# Side-chain edits in a nanobody designed against a DUF3024 domain-containing protein

Target, from Gammaproteobacteria: MSFEGFMAISEFEVFKVEKAAKQFCLNKNNPFPPEQLYIDYRMEDQTLYFLEVRPKWDDPTLKTEFPVAKFIYIKKDKVWKLYWPRQNSKWQQYAPDGINQHLEPLFKIVSEDLKGCFWG

Starting nanobody, numbered sequentially: QVQLQESGGGLVQAGGSLRLSCAASGSLSDFVSAGWYRQAPGKEREFVAAILVTGTTDYADSVKGRFTISRDNAKNTVYLQMNSLKPEDTAVYYCAVKRRLFGRWKYWGQGTQVTVSS

In silico complex, binder last:
């Protein structure tokens, strides 16, 4: 059995992840935030990001992205691990409840942000 | 970390003007919003003004039309222009920044005293 068969999430599973992430962003951006300032997602391989999109300070026709959260899928263990961005651009694993088979509880952690890690 | 340092406070007669400055030790472009709060003796700290990275501003009703918030990201500085000052504007004025749209005002300066005499 090659490691290639276990290294990536299926396209169907990626589609389901992106659908859930899109819904999270829609809910977070309600009530109708300005078009220039919003929450978005990006899915890259086994990693889901939430991002805050802003106009670039010196050219508002361009956009810049600021990280909010990162979720890494660990296929071997069939779990997601949640990370938050430190101010020095390093990702730190969220503790104590930042590991879950399902994204929904982790999305709730990011939304509620009881420790001020994601929005603070 | 960011450090904020206010300046421009002082004593001024009613009807006068002052311009407060808030210098940030880091890049203001990292923060979605900057703002000013004030606290008079014996009262709770209250919102005065805020400016978003988009340029959108918001003001407390008590200062609207008299105060103007602005920022200069190249100089990492936030300003509060205060016109038509009243004795009830007497307070310590605090600069603050907010990192994320749905976050809290978490980073504060030490404050600068504004005293308006009749």
């Amino acid at each position: 059995m090659s490691f290639e068969g276990f290294m990536a999430i299926s396209e169907f599973e990626v589609f389901k992840v992106e659908k859930a992430a899109k819904q999270f962003c829609l809910n977070k951006n309600n009530p109708f935030p300005p078009e220039q300032l919003y929450i978005d997602y990006r899915m890259e391989d086994q990693t889901l990001y939430f991002l805050e999109v802003r106009p670039k300070w010196d050219d508002p026709t361009l956009k810049t992205e600021f990280p909010v959260a990162k979720f890494i899928y660990i296929k071997k263990d069939k779990v997601w691990k949640l990370y938050w961005p430190r101010q020095n651009s390093k990702w730190q694993q969220y503790a104590p409840d930042g590991i879950n088979q399902h994204l929904e509880p982790l999305f709730k952690i990011v939304s509620e942000d009881l420790k001020g890690c994601f929005w603070g | 970390q960011v450090q904020l340092q206010e300046s421009g406070g002082g004593l001024v007669q009613a009807g006068g003007s002052l311009r407060l400055s808030c210098a940030a030790s880091g890049s203001l472009s990292d923060f979605v919003s900057a703002g000013w709060y004030r606290q008079a003796p014996g009262k709770e700290r209250e919102f005065v003004a805020a400016i978003l990275v988009t340029g959108t501003t918001d003001y407390a009703d008590s200062v609207k039309g008299r105060f103007t918030i602005s920022r200069d990201n190249a100089k990492n500085t936030v300003y509060l222009q205060m016109n038509s000052l009243k004795p009830e504007d007497t307070a310590v004025y605090y600069c603050a920044v907010k990192r994320r749209l749905f976050g809290r005002w978490k980073y504060w300066g030490q404050g600068t005293q504004v005293t308006v005499s009749s």

Every structure and binding outcome below was predicted; none was measured.

## 1. D30F+T54W+Y107A

D30F+T54W+Y107A scored far below the starting sequence and gave no reliable complex. In the nanobody, Asp30 (CDR1) had made a backbone hydrogen bond to target Arg54, Thr54 (CDR2) had rested against target Leu37 and Pro55, and Tyr107 (CDR3) had hydrogen-bonded to target Gln87. Crowding by the new aromatic rings may have contributed.

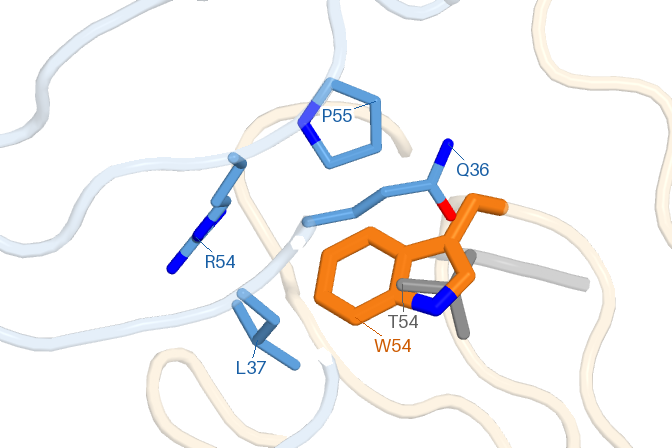
T54W laid onto the earlier pose, with the old side chain gray, the new one orange, and target Gln36, Leu37, Arg54 and Pro55 blue. These views use one predicted model apiece and draw its polar contacts as dashes; only those that persist from model to model count as bonds in the text.

## 2. F31Y+R100F+L101Y

F31Y+R100F+L101Y was computed to be favorable and became the parent sequence. In CDR3, Phe100 gave up arginine's hydrogen bond to the target's Pro67 backbone, but removed a positive charge near target Arg54 and lay against target Glu52, Phe66, Pro67, Val68 and Trp119. Tyr101 kept its backbone bond to target Glu52 and extended from target Leu37 to Pro33 and Pro34. Position 31 still only grazed target Arg54. Broader aromatic contact plausibly helped, though no edit was isolated.

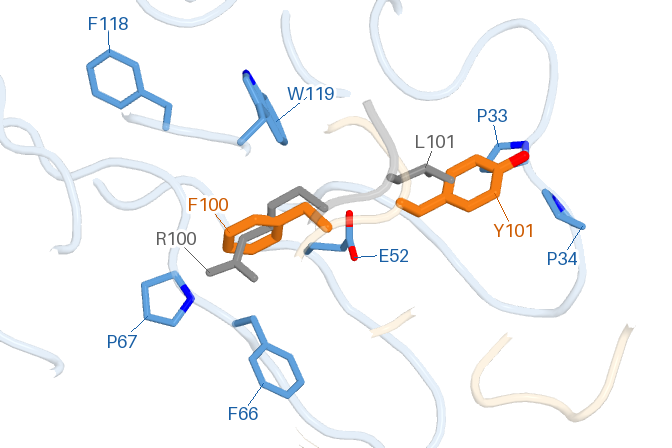
R100F and L101Y with target Pro33, Pro34, Glu52, Phe66 and Trp119.

## 3. D30N+T54I+F100R

The design carrying D30N+T54I+F100R scored below the parent sequence. Asn30 and Ile54 preserved their predecessors' contacts. Arg100 recovered the bond to the target's Pro67 backbone but lost Phe66, while binder Arg104 lost a bond to the target's Asp113 backbone. Either loss could have mattered.

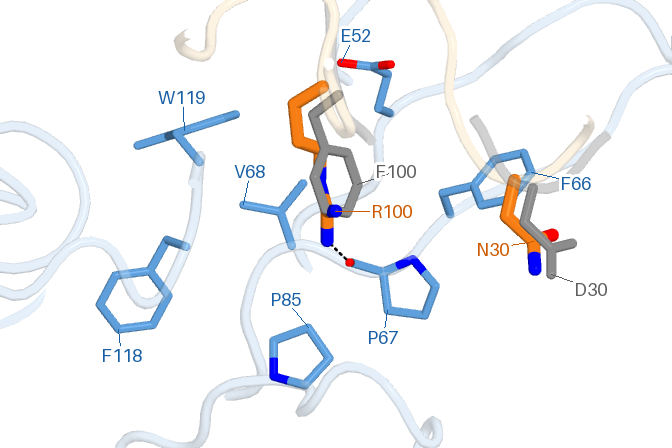
F100R and D30N with target Glu52, Phe66, Pro67 and Trp119.

## 4. V32A+F100R+Y101L

V32A+F100R+Y101L was computed to be strongly unfavorable, and its placement was uncertain. Two edits restored starting residues, which cast suspicion on Ala32 in CDR1. Valine had touched target Leu37 and Arg54, and a methyl group may have been too short to do so.

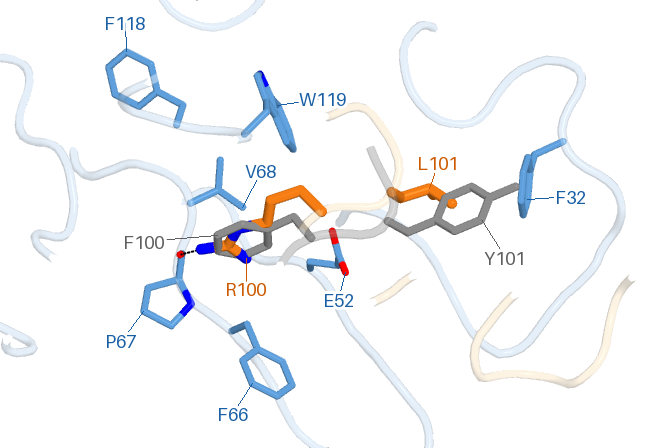
F100R and Y101L with target Phe32, Glu52, Phe66 and Trp119.

## 5. G103M

On its own, G103M scored far below the parent sequence, with no dependable pose. Gly103 in CDR3 had only brushed target Trp119. Methionine may have lacked room, or the loop may have needed a backbone conformation accessible mainly to glycine.

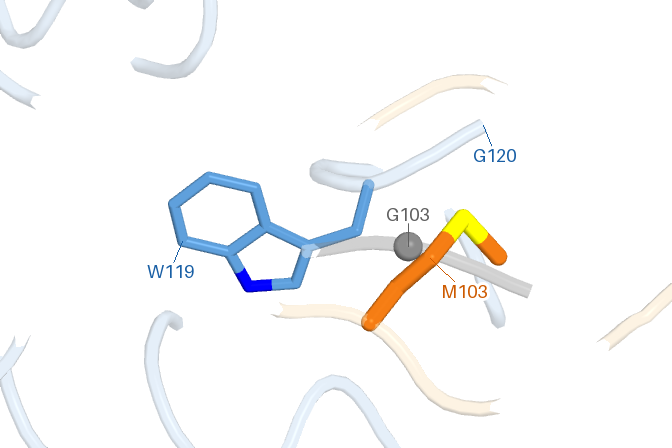
G103M with target Trp119 and Gly120.

## 6. T56E+F100Y+Y101H

With T56E+F100Y+Y101H, the design scored far below the parent sequence and could not be placed reliably. Thr56 in CDR2 had lacked a stable contact. The other edits put more polar rings against largely nonpolar patches, around target Phe66 and Leu37, perhaps at a cost in desolvation.

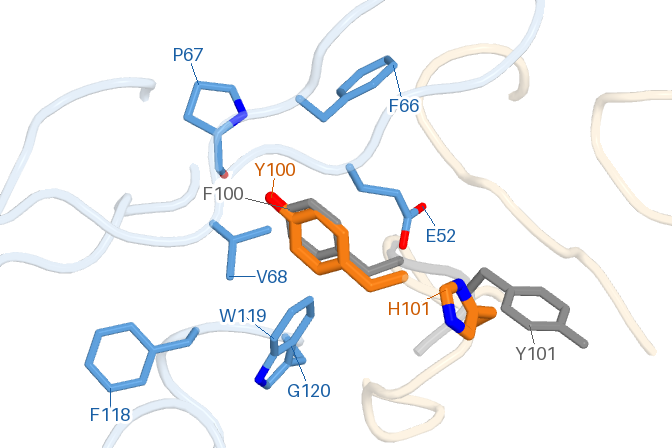
F100Y and Y101H laid onto the earlier pose, with target Glu52, Phe66, Val68 and Trp119.

## 7. Y31K+V32K+R104H

Y31K+V32K+R104H was computed to be highly unfavorable, leaving the complex unresolved. Both lysines brought positive charge to positions near target Arg54, and one replaced the valine touching target Leu37. Histidine also replaced the CDR3 arginine bonded to the target's Asp113 backbone. These possible costs could not be separated.

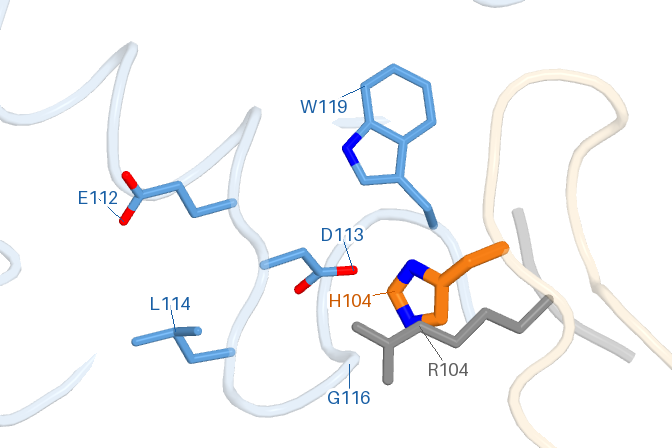
R104H with target Glu112, Asp113, Leu114 and Gly116.

## 8. S33A+F100R+Y107R

S33A+F100R+Y107R scored above the parent sequence and replaced it. Ala33 in CDR1 lightly met target Trp57, where serine had made no lasting contact. Arg100 bonded to the target's Pro67 backbone and this time retained Phe66, despite the like charge of target Arg54 nearby. Arg107 lost tyrosine's bond to target Gln87, and binder Arg104 its bond to target Asp113. These mixed changes did not clearly explain the gain.

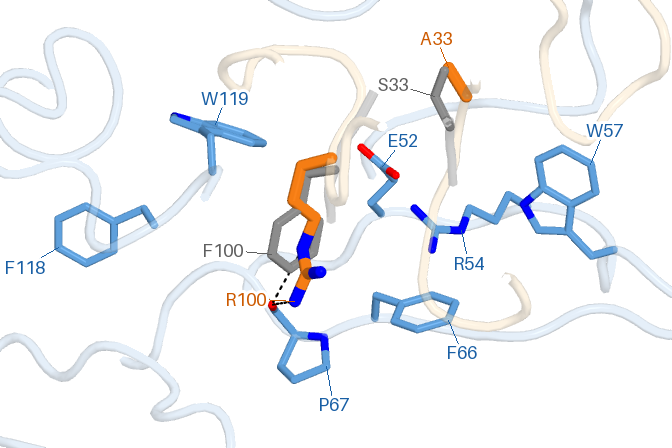
F100R and S33A with target Glu52, Arg54, Trp57, Phe66 and Pro67.

## 9. D30R+Y101L+F102N

The combination D30R+Y101L+F102N was computed to be very unfavorable and yielded no credible pose. Phe102 in CDR3 had nestled against target Lys28, Ile39 and Trp119, a surface that small, polar asparagine would probably cover poorly. Arg30 added positive charge near target Arg54, and Leu101 removed another ring.

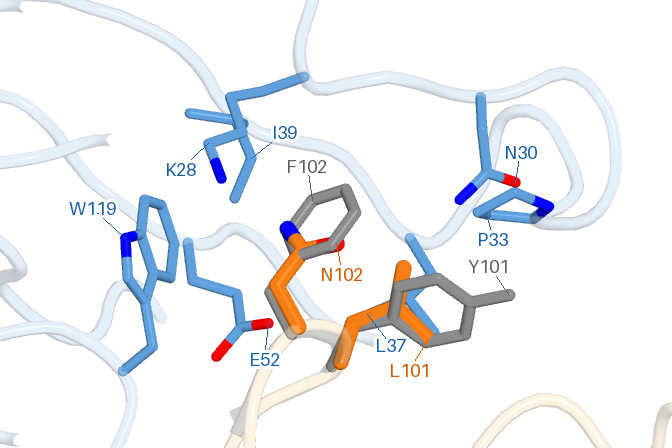
Y101L and F102N with target Lys28, Leu37, Ile39 and Trp119.

## 10. T54I+R100K+Y101P

T54I+R100K+Y101P scored well below the parent sequence, a large drop, with no settled binding mode. Proline lacks the amide hydrogen that position 101 may have donated to target Glu52. Lysine kept the charge at position 100 but lacked arginine's flat, hydrogen-bonding guanidinium group. Position 54 had adjoined target Gln36 and Pro55.

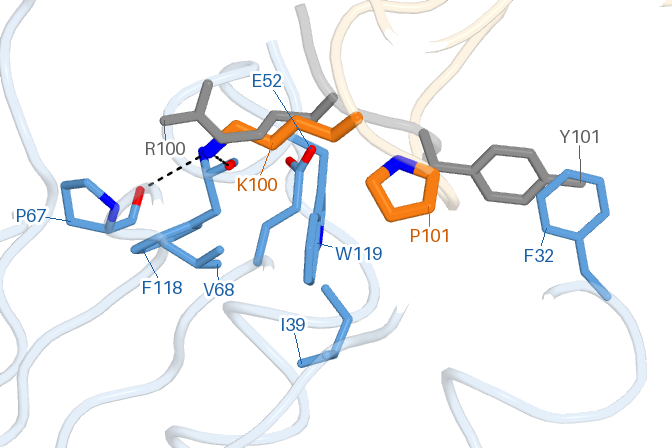
R100K and Y101P with target Glu52, Pro67 and Trp119.

## 11. T54I

Made alone, T54I was computed to be favorable and was carried forward. Isoleucine kept threonine's contacts with target Gln36 and Pro55 and added Leu37, suggesting that a larger nonpolar branch suited this patch. In CDR1, Tyr31 gained a backbone bond to target Arg54, while Ser29 and Ala34 reached target Lys56 and Trp57, respectively, although two contacts lapsed elsewhere. The setbacks in designs 3 and 10 therefore probably reflected the accompanying edits or a different background.

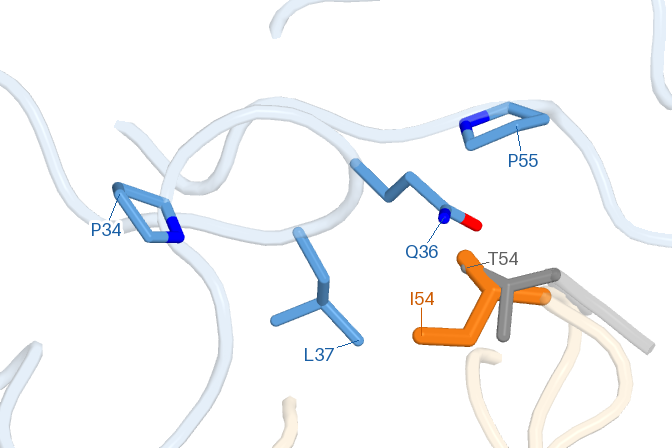
T54I with target Pro34, Gln36, Leu37 and Pro55.

## 12. D30Q+Y101S+F102L

D30Q+Y101S+F102L scored far below the parent sequence. Gln30 kept the backbone bond to target Arg54 and reached target Phe66. Ser101 added a hydrogen bond to target Glu52 but abandoned target Phe32 and Leu37, and Leu102 lost target Ile39. The extra bond apparently could not compensate for reduced hydrophobic contact.

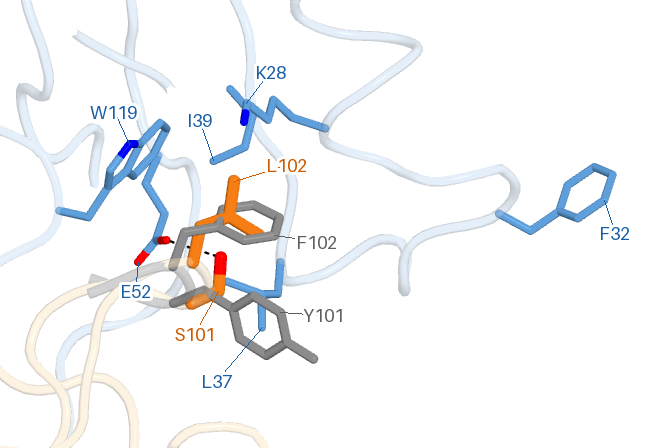
F102L and Y101S with target Phe32, Leu37, Ile39 and Glu52.

## 13. R104H

The single edit R104H was computed to be markedly unfavorable. Arginine had skimmed the target loop from Asp113 to Gly116, whereas histidine held no consistent contact. So light a contact hardly explained so large a drop, but arginine's reach and its charge near target Asp113 may have mattered.

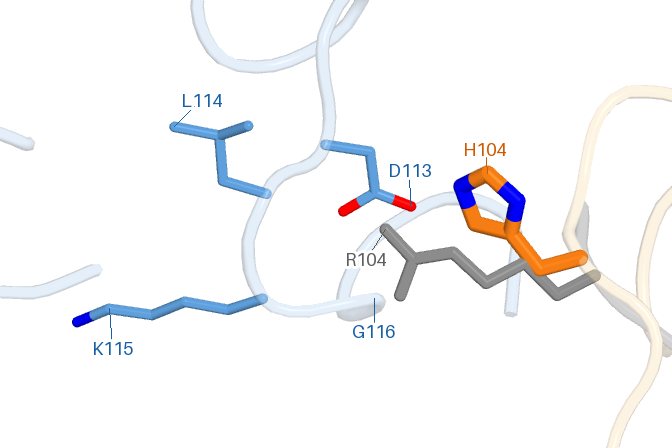
R104H with target Asp113, Leu114, Lys115 and Gly116.

## 14. L28F+A33N+Y101I

For L28F+A33N+Y101I, the prediction scored far below the parent sequence and offered no trustworthy arrangement. Leu28 and, faintly, Ala33 had met target Trp57, so larger residues may have crowded CDR1. Isoleucine also removed the ring that had lain against target Phe32 and Leu37.

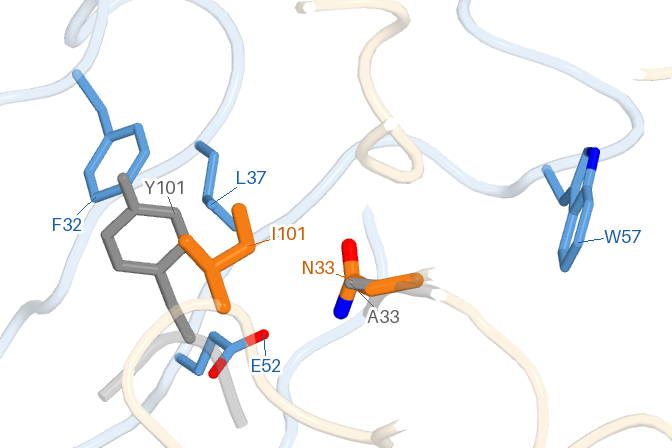
Y101I and A33N with target Phe32, Leu37, Glu52 and Trp57.

## 15. D30Y+L52P+I54D

D30Y+L52P+I54D was computed to be strongly unfavorable, with the nanobody's position left in doubt. Asp54 put a charge where isoleucine had covered target Leu37 and Pro55. Leu52 had made only glancing contacts, but proline could have distorted CDR2, and Tyr30 added bulk near target Arg54.

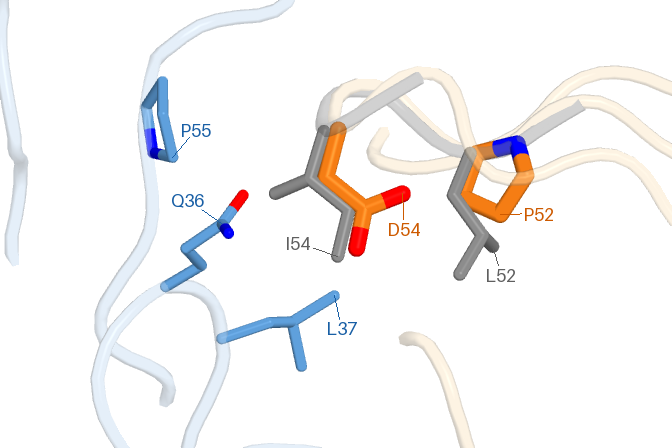
I54D and L52P laid onto the earlier pose, with target Gln36, Leu37 and Pro55.

## 16. L28I

L28I scored about level with the parent sequence and was not retained. Isoleucine leaned on target Trp57 as leucine had, suggesting that either isomer sufficed. Binder Ser29 gained a backbone bond to that tryptophan, while binder Lys106 lost its bond to target Gly120.

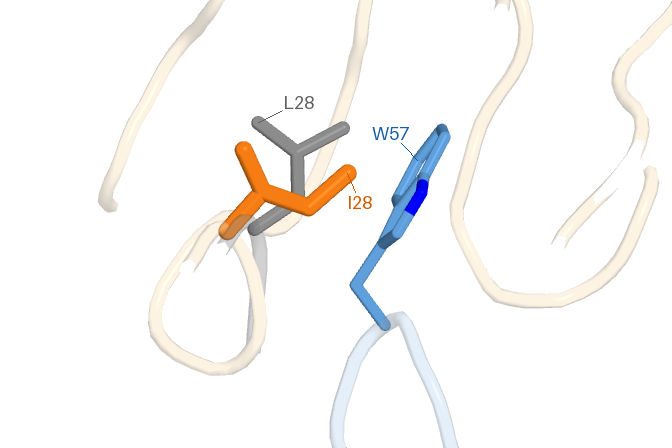
L28I with target Trp57.

## 17. G103D

G103D was computed to be very unfavorable and produced no convincing complex. Like methionine, aspartate added a side chain where glycine had just reached target Trp119. Similar results from such different residues pointed to limited space or backbone geometry.

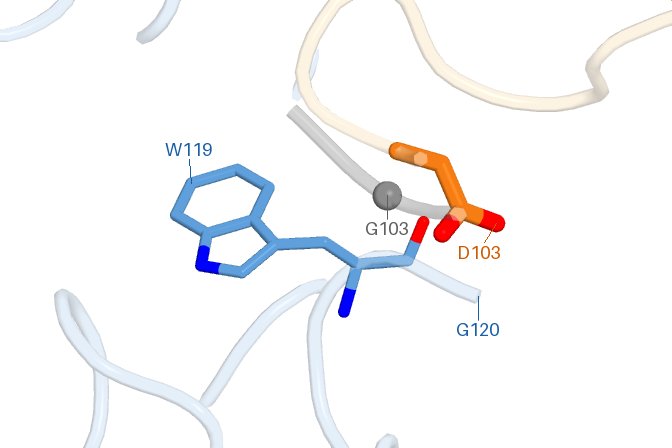
G103D with target Trp119 and Gly120.

## The preferred sequence and what the predictions favored

Design 11 was the best overall. It carried F31Y+S33A+T54I+L101Y+Y107R, had a confidently predicted interface, and scored far above the start.

Final nanobody: QVQLQESGGGLVQAGGSLRLSCAASGSLSDYVAAGWYRQAPGKEREFVAAILVIGTTDYADSVKGRFTISRDNAKNTVYLQMNSLKPEDTAVYYCAVKRRYFGRWKRWGQGTQVTVSS

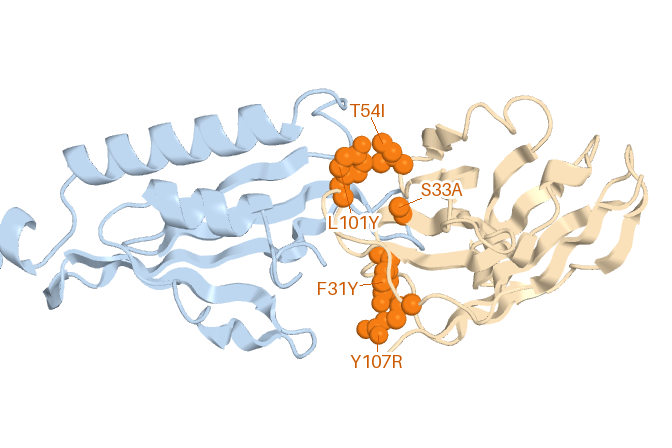
The final complex, with the target pale blue, the binder pale orange, and side chains differing from the start as orange spheres.

The predictions favored hydrophobic coverage around target Leu37, supplied by binder Val32, Ile54 and Tyr101, with Phe102 against target Lys28, Ile39 and Trp119. Of these, only Ile54 was tested alone. Leucine or isoleucine at binder position 28 suited target Trp57. Backbone hydrogen bonds tied binder Asp30, Tyr31 and Arg99 to target Arg54, and binder Tyr101 to target Glu52. Position 100 accommodated arginine or phenylalanine against target Phe66 and Trp119.

The clearest changes to avoid were replacing binder Gly103 and exchanging Arg104 for histidine. Less certainly, because the edits came in groups, the predictions disfavored bulky residues at binder position 30, charges at 32 or 54, proline in the binding loops, and smaller or more polar replacements for Tyr101 and Phe102.